The target was an HTH arsR-type domain-containing protein from Candidatus Dojkabacteria. The site covered a helical face and a neighbouring stretch of strand and loop, and the binder was a 122-residue nanobody, numbered sequentially along its chain.

Target sequence: MLKNLFISKVRLRILEKYMLNVKATYHVRGLVRELGEEINAVRRELLNLKDAGILKSVKEGNKIVYTLNKNCPILWELRTIFFKDSDAGRLLLSSLSPVEGVKVAIVTEAFLKNKHDDPSDIDMLFIGEMKIRELTSAMNGIEKELGRVIKYAVMKPEDYEFGRRKKDPILMNALLKDKIIIIGKDTDLI

Starting nanobody: QVQLVESGGGVVQAGGSLRLSCAASGSSFPILIMAWYRQAPGNVRRLVAAISAGSGATNYEDSVRGRFTISRDNAENTVSLQMNSLKPEDTAIYYCNVNIFDDDGLKGQNSWGQGTQVTVSS

The two are predicted to dock like this:
Amino acid sequence: MLKNLFISKVRLRILEKYMLNVKATYHVRGLVRELGEEINAVRRELLNLKDAGILKSVKEGNKIVYTLNKNCPILWELRTIFFKDSDAGRLLLSSLSPVEGVKVAIVTEAFLKNKHDDPSDIDMLFIGEMKIRELTSAMNGIEKELGRVIKYAVMKPEDYEFGRRKKDPILMNALLKDKIIIIGKDTDLI
Amino acid sequence: QVQLVESGGGVVQAGGSLRLSCAASGSSFPILIMAWYRQAPGNVRRLVAAISAGSGATNYEDSVRGRFTISRDNAENTVSLQMNSLKPEDTAIYYCNVNIFDDDGLKGQNSWGQGTQVTVSS
Repeated sequence: MLKNLFISKVRLRILEKYMLNVKATYHVRGLVRELGEEINAVRRELLNLKDAGILKSVKEGNKIVYTLNKNCPILWELRTIFFKDSDAGRLLLSSLSPVEGVKVAIVTEAFLKNKHDDPSDIDMLFIGEMKIRELTSAMNGIEKELGRVIKYAVMKPEDYEFGRRKKDPILMNALLKDKIIIIGKDTDLI
Repeated sequence: QVQLVESGGGVVQAGGSLRLSCAASGSSFPILIMAWYRQAPGNVRRLVAAISAGSGATNYEDSVRGRFTISRDNAENTVSLQMNSLKPEDTAIYYCNVNIFDDDGLKGQNSWGQGTQVTVSS
């Protein structure tokens, strides 16, 4: 989908690196190695994205380092769009669409990095009133397709509100780190 | 309450093998994920391997991939870790962990074993 909306393949690939990891930090040569693209094209698109207010740059020694501009007004929308167009995002949305009662689904930093070292880490949080057997069946299918374990928590809306007030460690670990809301709105987390 | 009993730890020379086992009992709820963690002295507890009960999908720490194999016996609610080509840096206390849903479906809950010592000598 996104490759049909963007003229520049290099711009799209750069955006993918930043939108799925808000802490991503690259200098030009590092990004060239990651993407395998031509250096002048990468440099031009980094400057274009900085000019658009999506990236910002800082000088670190002799290098210019590009990071995500967290003040970008459309950052949340861009991140959601890029994740939903990813292989994982498409699989999650298609497999979860038949599951009734999912009001909010969150993909966490642990999912995006595929790192699950901390016992409090979860990959996904579901809020709503869904049938657990339906969700578990969908998640088993997703795990098989992605070839990975997916640790997730399920909460009714009132239990979410209670857990948030009590600062439940699993909930806090998921909510306070980098995340993407794939079903529902950020106002549903208040 | 889920009870977890680990076994199979011990002392082994570098290049040797051990098989850890963990039996889960007392759970009224489905176990979703079974895992092994390890903790070396002065370090945090870190994931070694995990297996999903429903899908059979596995995750491994990079340093053990290809050497360790996690497996589950669904009939016995037992998870095992076959550890081959052991190195001194594998020395740690190994903990069994399970993630389960309760009746309320509030969240996955972690239950821990007491730990079993694995010591790999040069």

Structures and outcomes were all computed, not measured, with each edit judged by its modelled effect on the interface.

## Step 1: Ile51 and Leu106

Following proline in place of Ile51 (CDR2) and isoleucine in place of Leu106 (CDR3), the complex showed severely impaired predicted binding. No reliable pose emerged. Ile51 had only grazed target Val149, while Leu106 had made backbone hydrogen bonds with Val154 and Met155. Either edit might have distorted its loop.

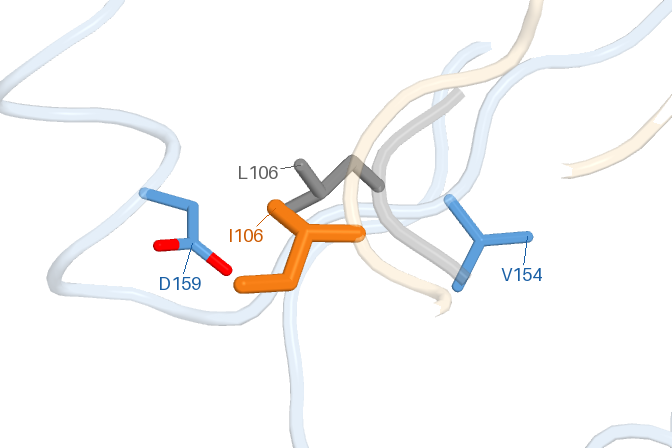
Isoleucine in place of Leu106, overlaid on the parent pose near target Val154 and Asp159, with the old side chain gray, the new orange and the target blue. In every panel, a dashed line is a polar contact in that particular model; the description keeps to bonds found in a majority of the models.

## Step 2: Ser55

With glycine in place of Ser55 (CDR2), the modelled interface was plausibly far less stable. Serine had hydrogen-bonded to target Glu143 and rested against Asn140 and Lys144. The variant could not be placed confidently, perhaps because glycine removed the hydroxyl and loosened the loop.

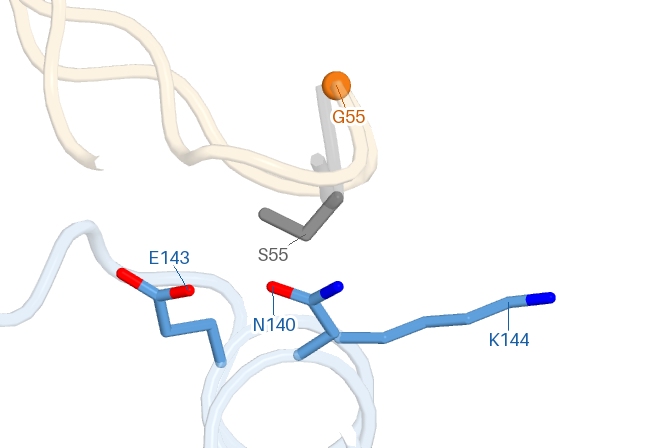
Glycine in place of Ser55, beside target Asn140, Glu143 and Lys144.

## Step 3: Leu106 and Gly108

For the variant with tryptophan in place of Leu106 and serine in place of Gly108, both in CDR3, predicted binding was better. Tryptophan lay against target Val154 and Lys156, replacing leucine's backbone bonds and Asp159 contact. Serine hydrogen-bonded to the backbone of Tyr152, which glycine had only brushed, though binder Phe101 lost contact with that tyrosine. Neither edit could be credited alone, and both entered the parent sequence.

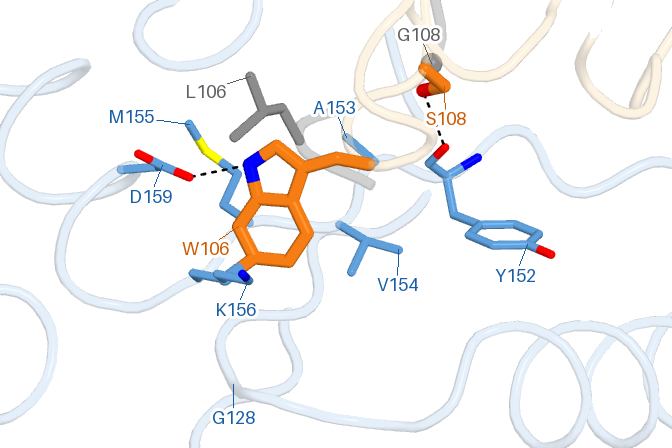
Tryptophan in place of Leu106 and serine in place of Gly108, along target Tyr152 to Lys156.

## Step 4: Ser52

Predicted binding with asparagine in place of Ser52 (CDR2) was far worse than that of the parent sequence. Asparagine kept serine's hydrogen bond to target Glu143, but binder Ser55, Ala57 and Tyr37 lost contacts with Lys144, Glu143 and Pro119, respectively. Despite new contacts with target Val149 and Tyr152, the larger side chain may have shifted the fit unfavourably.

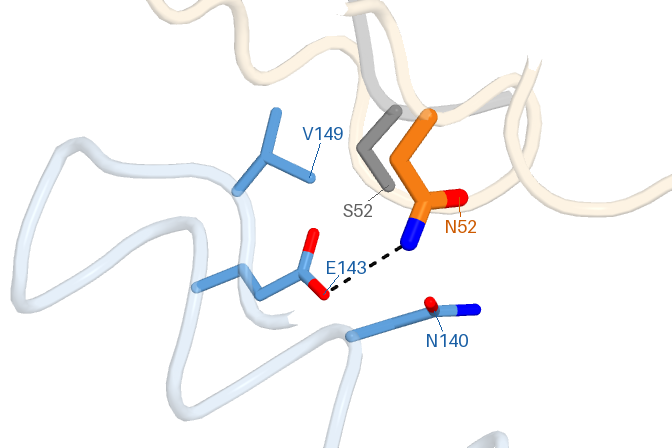
Asparagine in place of Ser52, near target Asn140, Glu143 and Val149.

## Step 5: Ser52 and Asn99

When the binder took on alanine in place of Ser52 and aspartate in place of Asn99 (CDR3), the result was a predicted loss of binding. Alanine touched target Val149 but gave up the Glu143 hydrogen bond, a possible cause. Aspartate lay against Lys151 as asparagine had, forming no salt bridge.

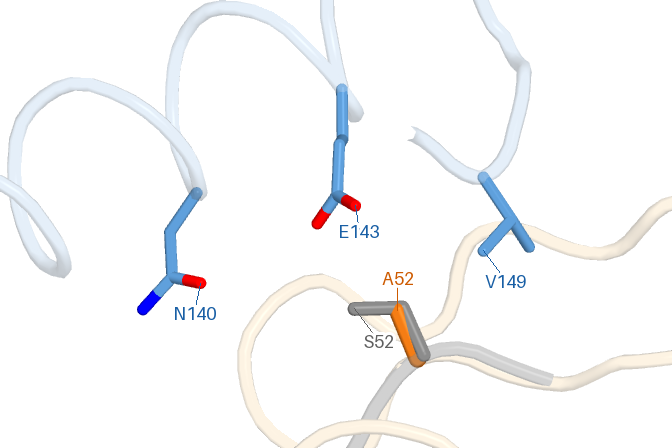
Alanine in place of Ser52, near target Glu143 and Val149.

## Step 6: Asn99 and Phe101

Given serine in place of Asn99 and tyrosine in place of Phe101 (CDR3), the complex was expected to be less stable. The shorter serine scarcely reached target Lys151, and tyrosine kept Ile132 but lost Thr136. Binder Trp106 also left Lys156, and Ser108 lost its bond to Tyr152, suggesting a wider loosening of CDR3.

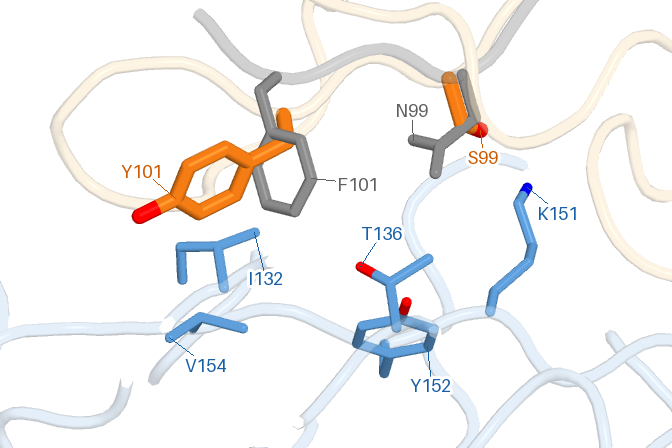
Serine in place of Asn99 and tyrosine in place of Phe101, near target Ile132, Thr136 and Lys151.

## Step 7: Ser52 and Trp106

Following proline in place of Ser52 and phenylalanine in place of Trp106, modelled binding was greatly impaired, with no dependable pose. Proline could not supply serine's hydrogen bond to target Glu143, and it restricts the backbone. Phenylalanine offered less surface for Val154 and Lys156, but its share was unresolved.

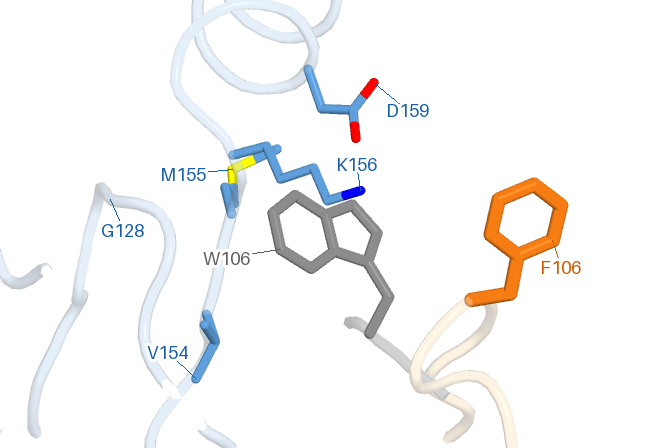
Phenylalanine in place of Trp106, overlaid on the parent pose near target Val154 and Lys156.

## Step 8: Gly54

The computed interface with leucine in place of Gly54 (CDR2) was plausibly much less stable, and its pose was uncertain. Glycine had made only glancing contact with target Asn140. Leucine may have crowded the helix or resisted a turn that glycine adopts easily.

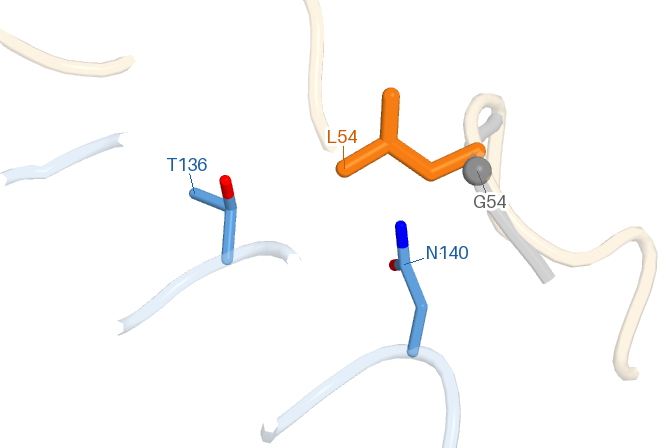
Leucine in place of Gly54, overlaid on the parent pose near target Thr136 and Asn140.

## Step 9: Ser52 and Ser55

The variant with aspartate in place of Ser52 and arginine in place of Ser55 was predicted to bind far worse. Both serines had hydrogen-bonded to target Glu143, and no convincing pose survived their replacement. Aspartate may have repelled that glutamate, while arginine brought bulk and positive charge beside Lys144.

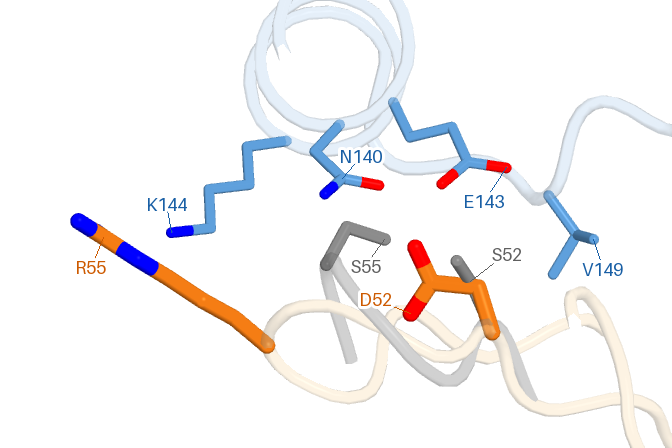
Aspartate in place of Ser52 and arginine in place of Ser55, overlaid on the parent pose around target Glu143 and Lys144.

## Step 10: Ser55 and Asn59

With alanine in place of Ser55 and glycine in place of Asn59 (CDR2), expected binding fell far below that of the parent sequence. Together they removed side chains that had hydrogen-bonded to target Glu143 and the backbone of Val149, which probably explained the lack of a settled pose.

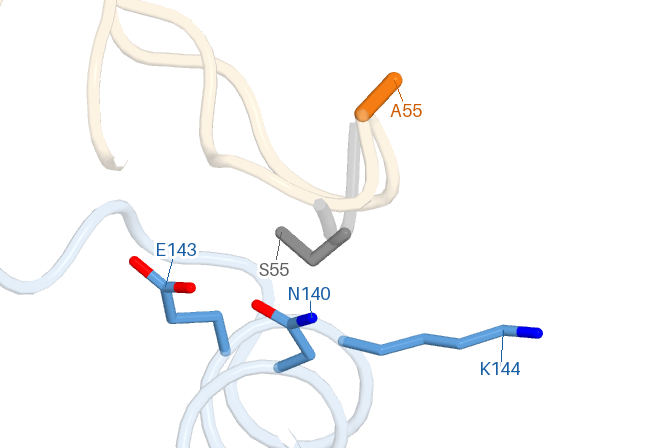
Alanine in place of Ser55, beside target Asn140, Glu143 and Lys144.

## Step 11: Asn99

When the binder took on tryptophan in place of Asn99, the result was a predicted improvement in binding. Asparagine had contacted only target Lys151. Tryptophan also reached Ile122, Tyr152, Ala153 and Ile170, and hydrogen-bonded to the Tyr152 backbone. Its broad ring apparently filled a largely hydrophobic patch, outweighing a new close approach between the like charges of binder Asp104 and target Asp159. The edit joined the parent sequence.

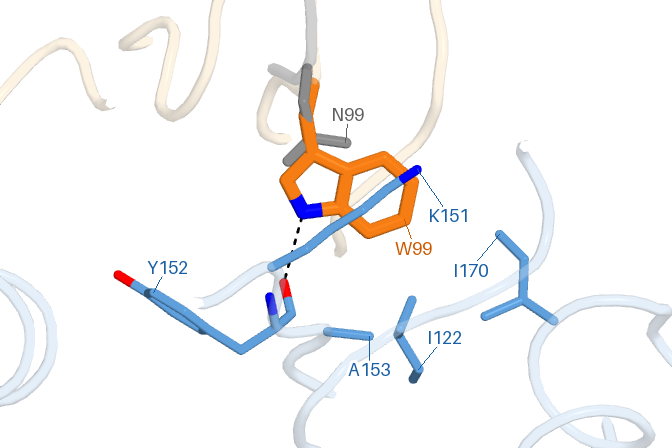
Tryptophan in place of Asn99, among target Ile122, Lys151, Tyr152, Ala153 and Ile170.

## Step 12: Ile100

Given glycine in place of Ile100 (CDR3), the complex was predicted to be about as stable as before. Neither residue held a lasting target contact. Binder Asp104 moved clear of Asp159, while binder Asn110 lost its hydrogen bond to Lys151, effects that may have cancelled. The edit was not kept.

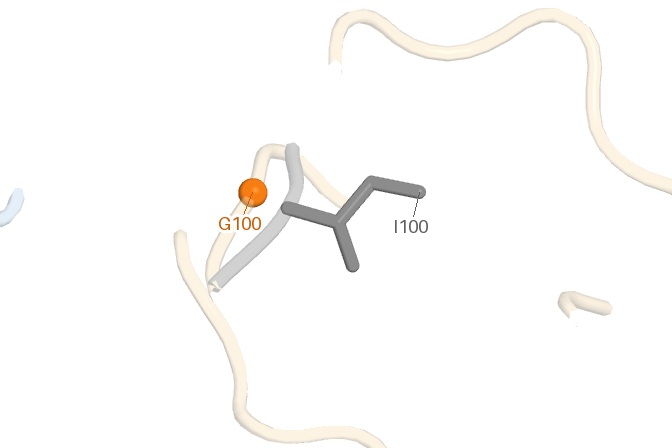
Glycine in place of Ile100, with no target residue close enough to draw.

## Step 13: Lys107

Following glycine in place of Lys107 (CDR3), modelled binding was essentially unchanged. By then the lysine only skimmed target Val154 and Met155, so it probably contributed little. Glycine made a backbone hydrogen bond with Val154 and binder Trp106 reached Gly128, without evident benefit. The parent sequence stood.

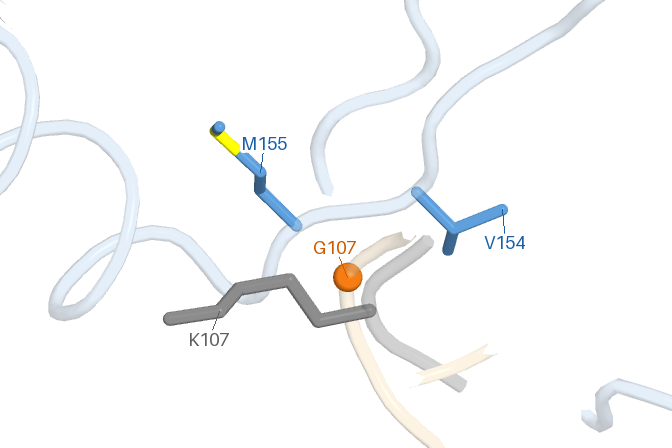
Glycine in place of Lys107, beside target Val154 and Met155.

## Step 14: Trp106

With leucine in place of Trp106, the computed interface was plausibly about as stable as before. Tryptophan had by now covered target Ile132, Val154, Met155 and Lys156, whereas leucine kept only Lys156. The extra packing seemed dispensable in this background, though tryptophan was retained.

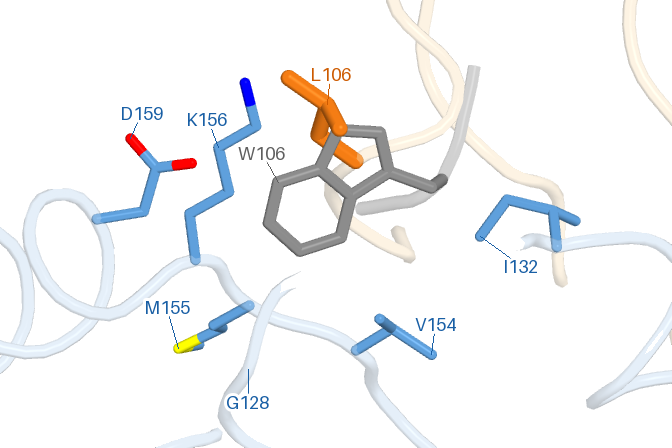
Leucine in place of Trp106, near target Ile132, Val154, Met155 and Lys156.

## Step 15: Trp106

The variant with serine in place of Trp106 was predicted to bind much like the parent sequence and was not adopted. Serine likewise touched only target Lys156, and binder Ser108 lost its bond to Tyr152. The contacts did not explain why these losses were tolerated.

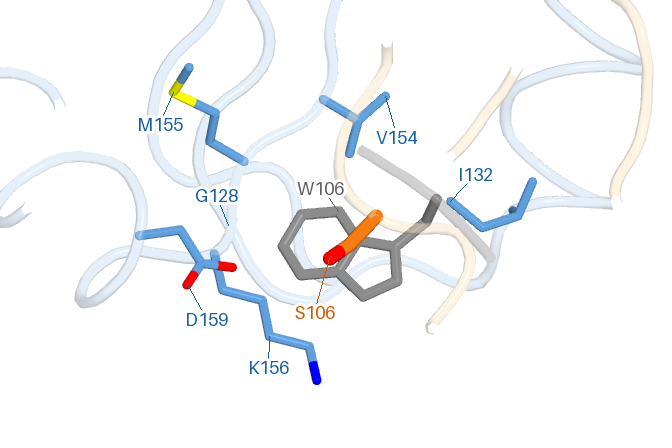
Serine in place of Trp106, near target Ile132, Val154, Met155 and Lys156.

## What the predictions favoured

The best design came from step 11 and carried Trp99, Trp106 and Ser108. Its interface was confidently modelled, and its predicted binding was far better than at the start.

Final nanobody: QVQLVESGGGVVQAGGSLRLSCAASGSSFPILIMAWYRQAPGNVRRLVAAISAGSGATNYEDSVRGRFTISRDNAENTVSLQMNSLKPEDTAIYYCNVWIFDDDGWKSQNSWGQGTQVTVSS

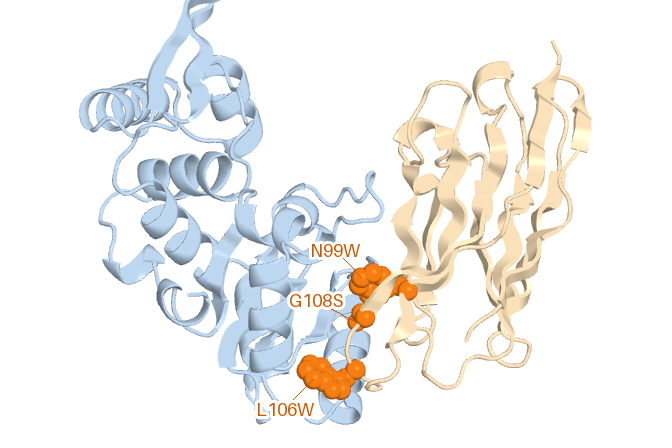
The final complex, with the target pale blue, the binder pale orange and the changed side chains as orange spheres.

In CDR2, the predictions favoured small hydroxyl side chains at 52 and 55 to hydrogen-bond with target Glu143, and glycine at 54. Every variant altering these positions fared worse, so added bulk, charge, proline and loss of a hydroxyl all looked best avoided. Binder Asn59 held the Val149 backbone, although it was never changed alone.

In CDR3, they favoured tryptophan at 99, covering the patch around target Ile122, Ala153 and Ile170 while bonding to the Tyr152 backbone. Binder Phe101 against Ile132 and Thr136, and Ser108 at Tyr152, were reasonable to keep but never isolated. Binder Ile33 on Val149 and Lys151, and Tyr37, Asn110 and Trp112 around Pro119, were untested parts of the interface. With Trp99 present, positions 100, 106 and 107 each tolerated smaller side chains, leaving the CDR2 serines and the ring at 99 as the clearest priorities.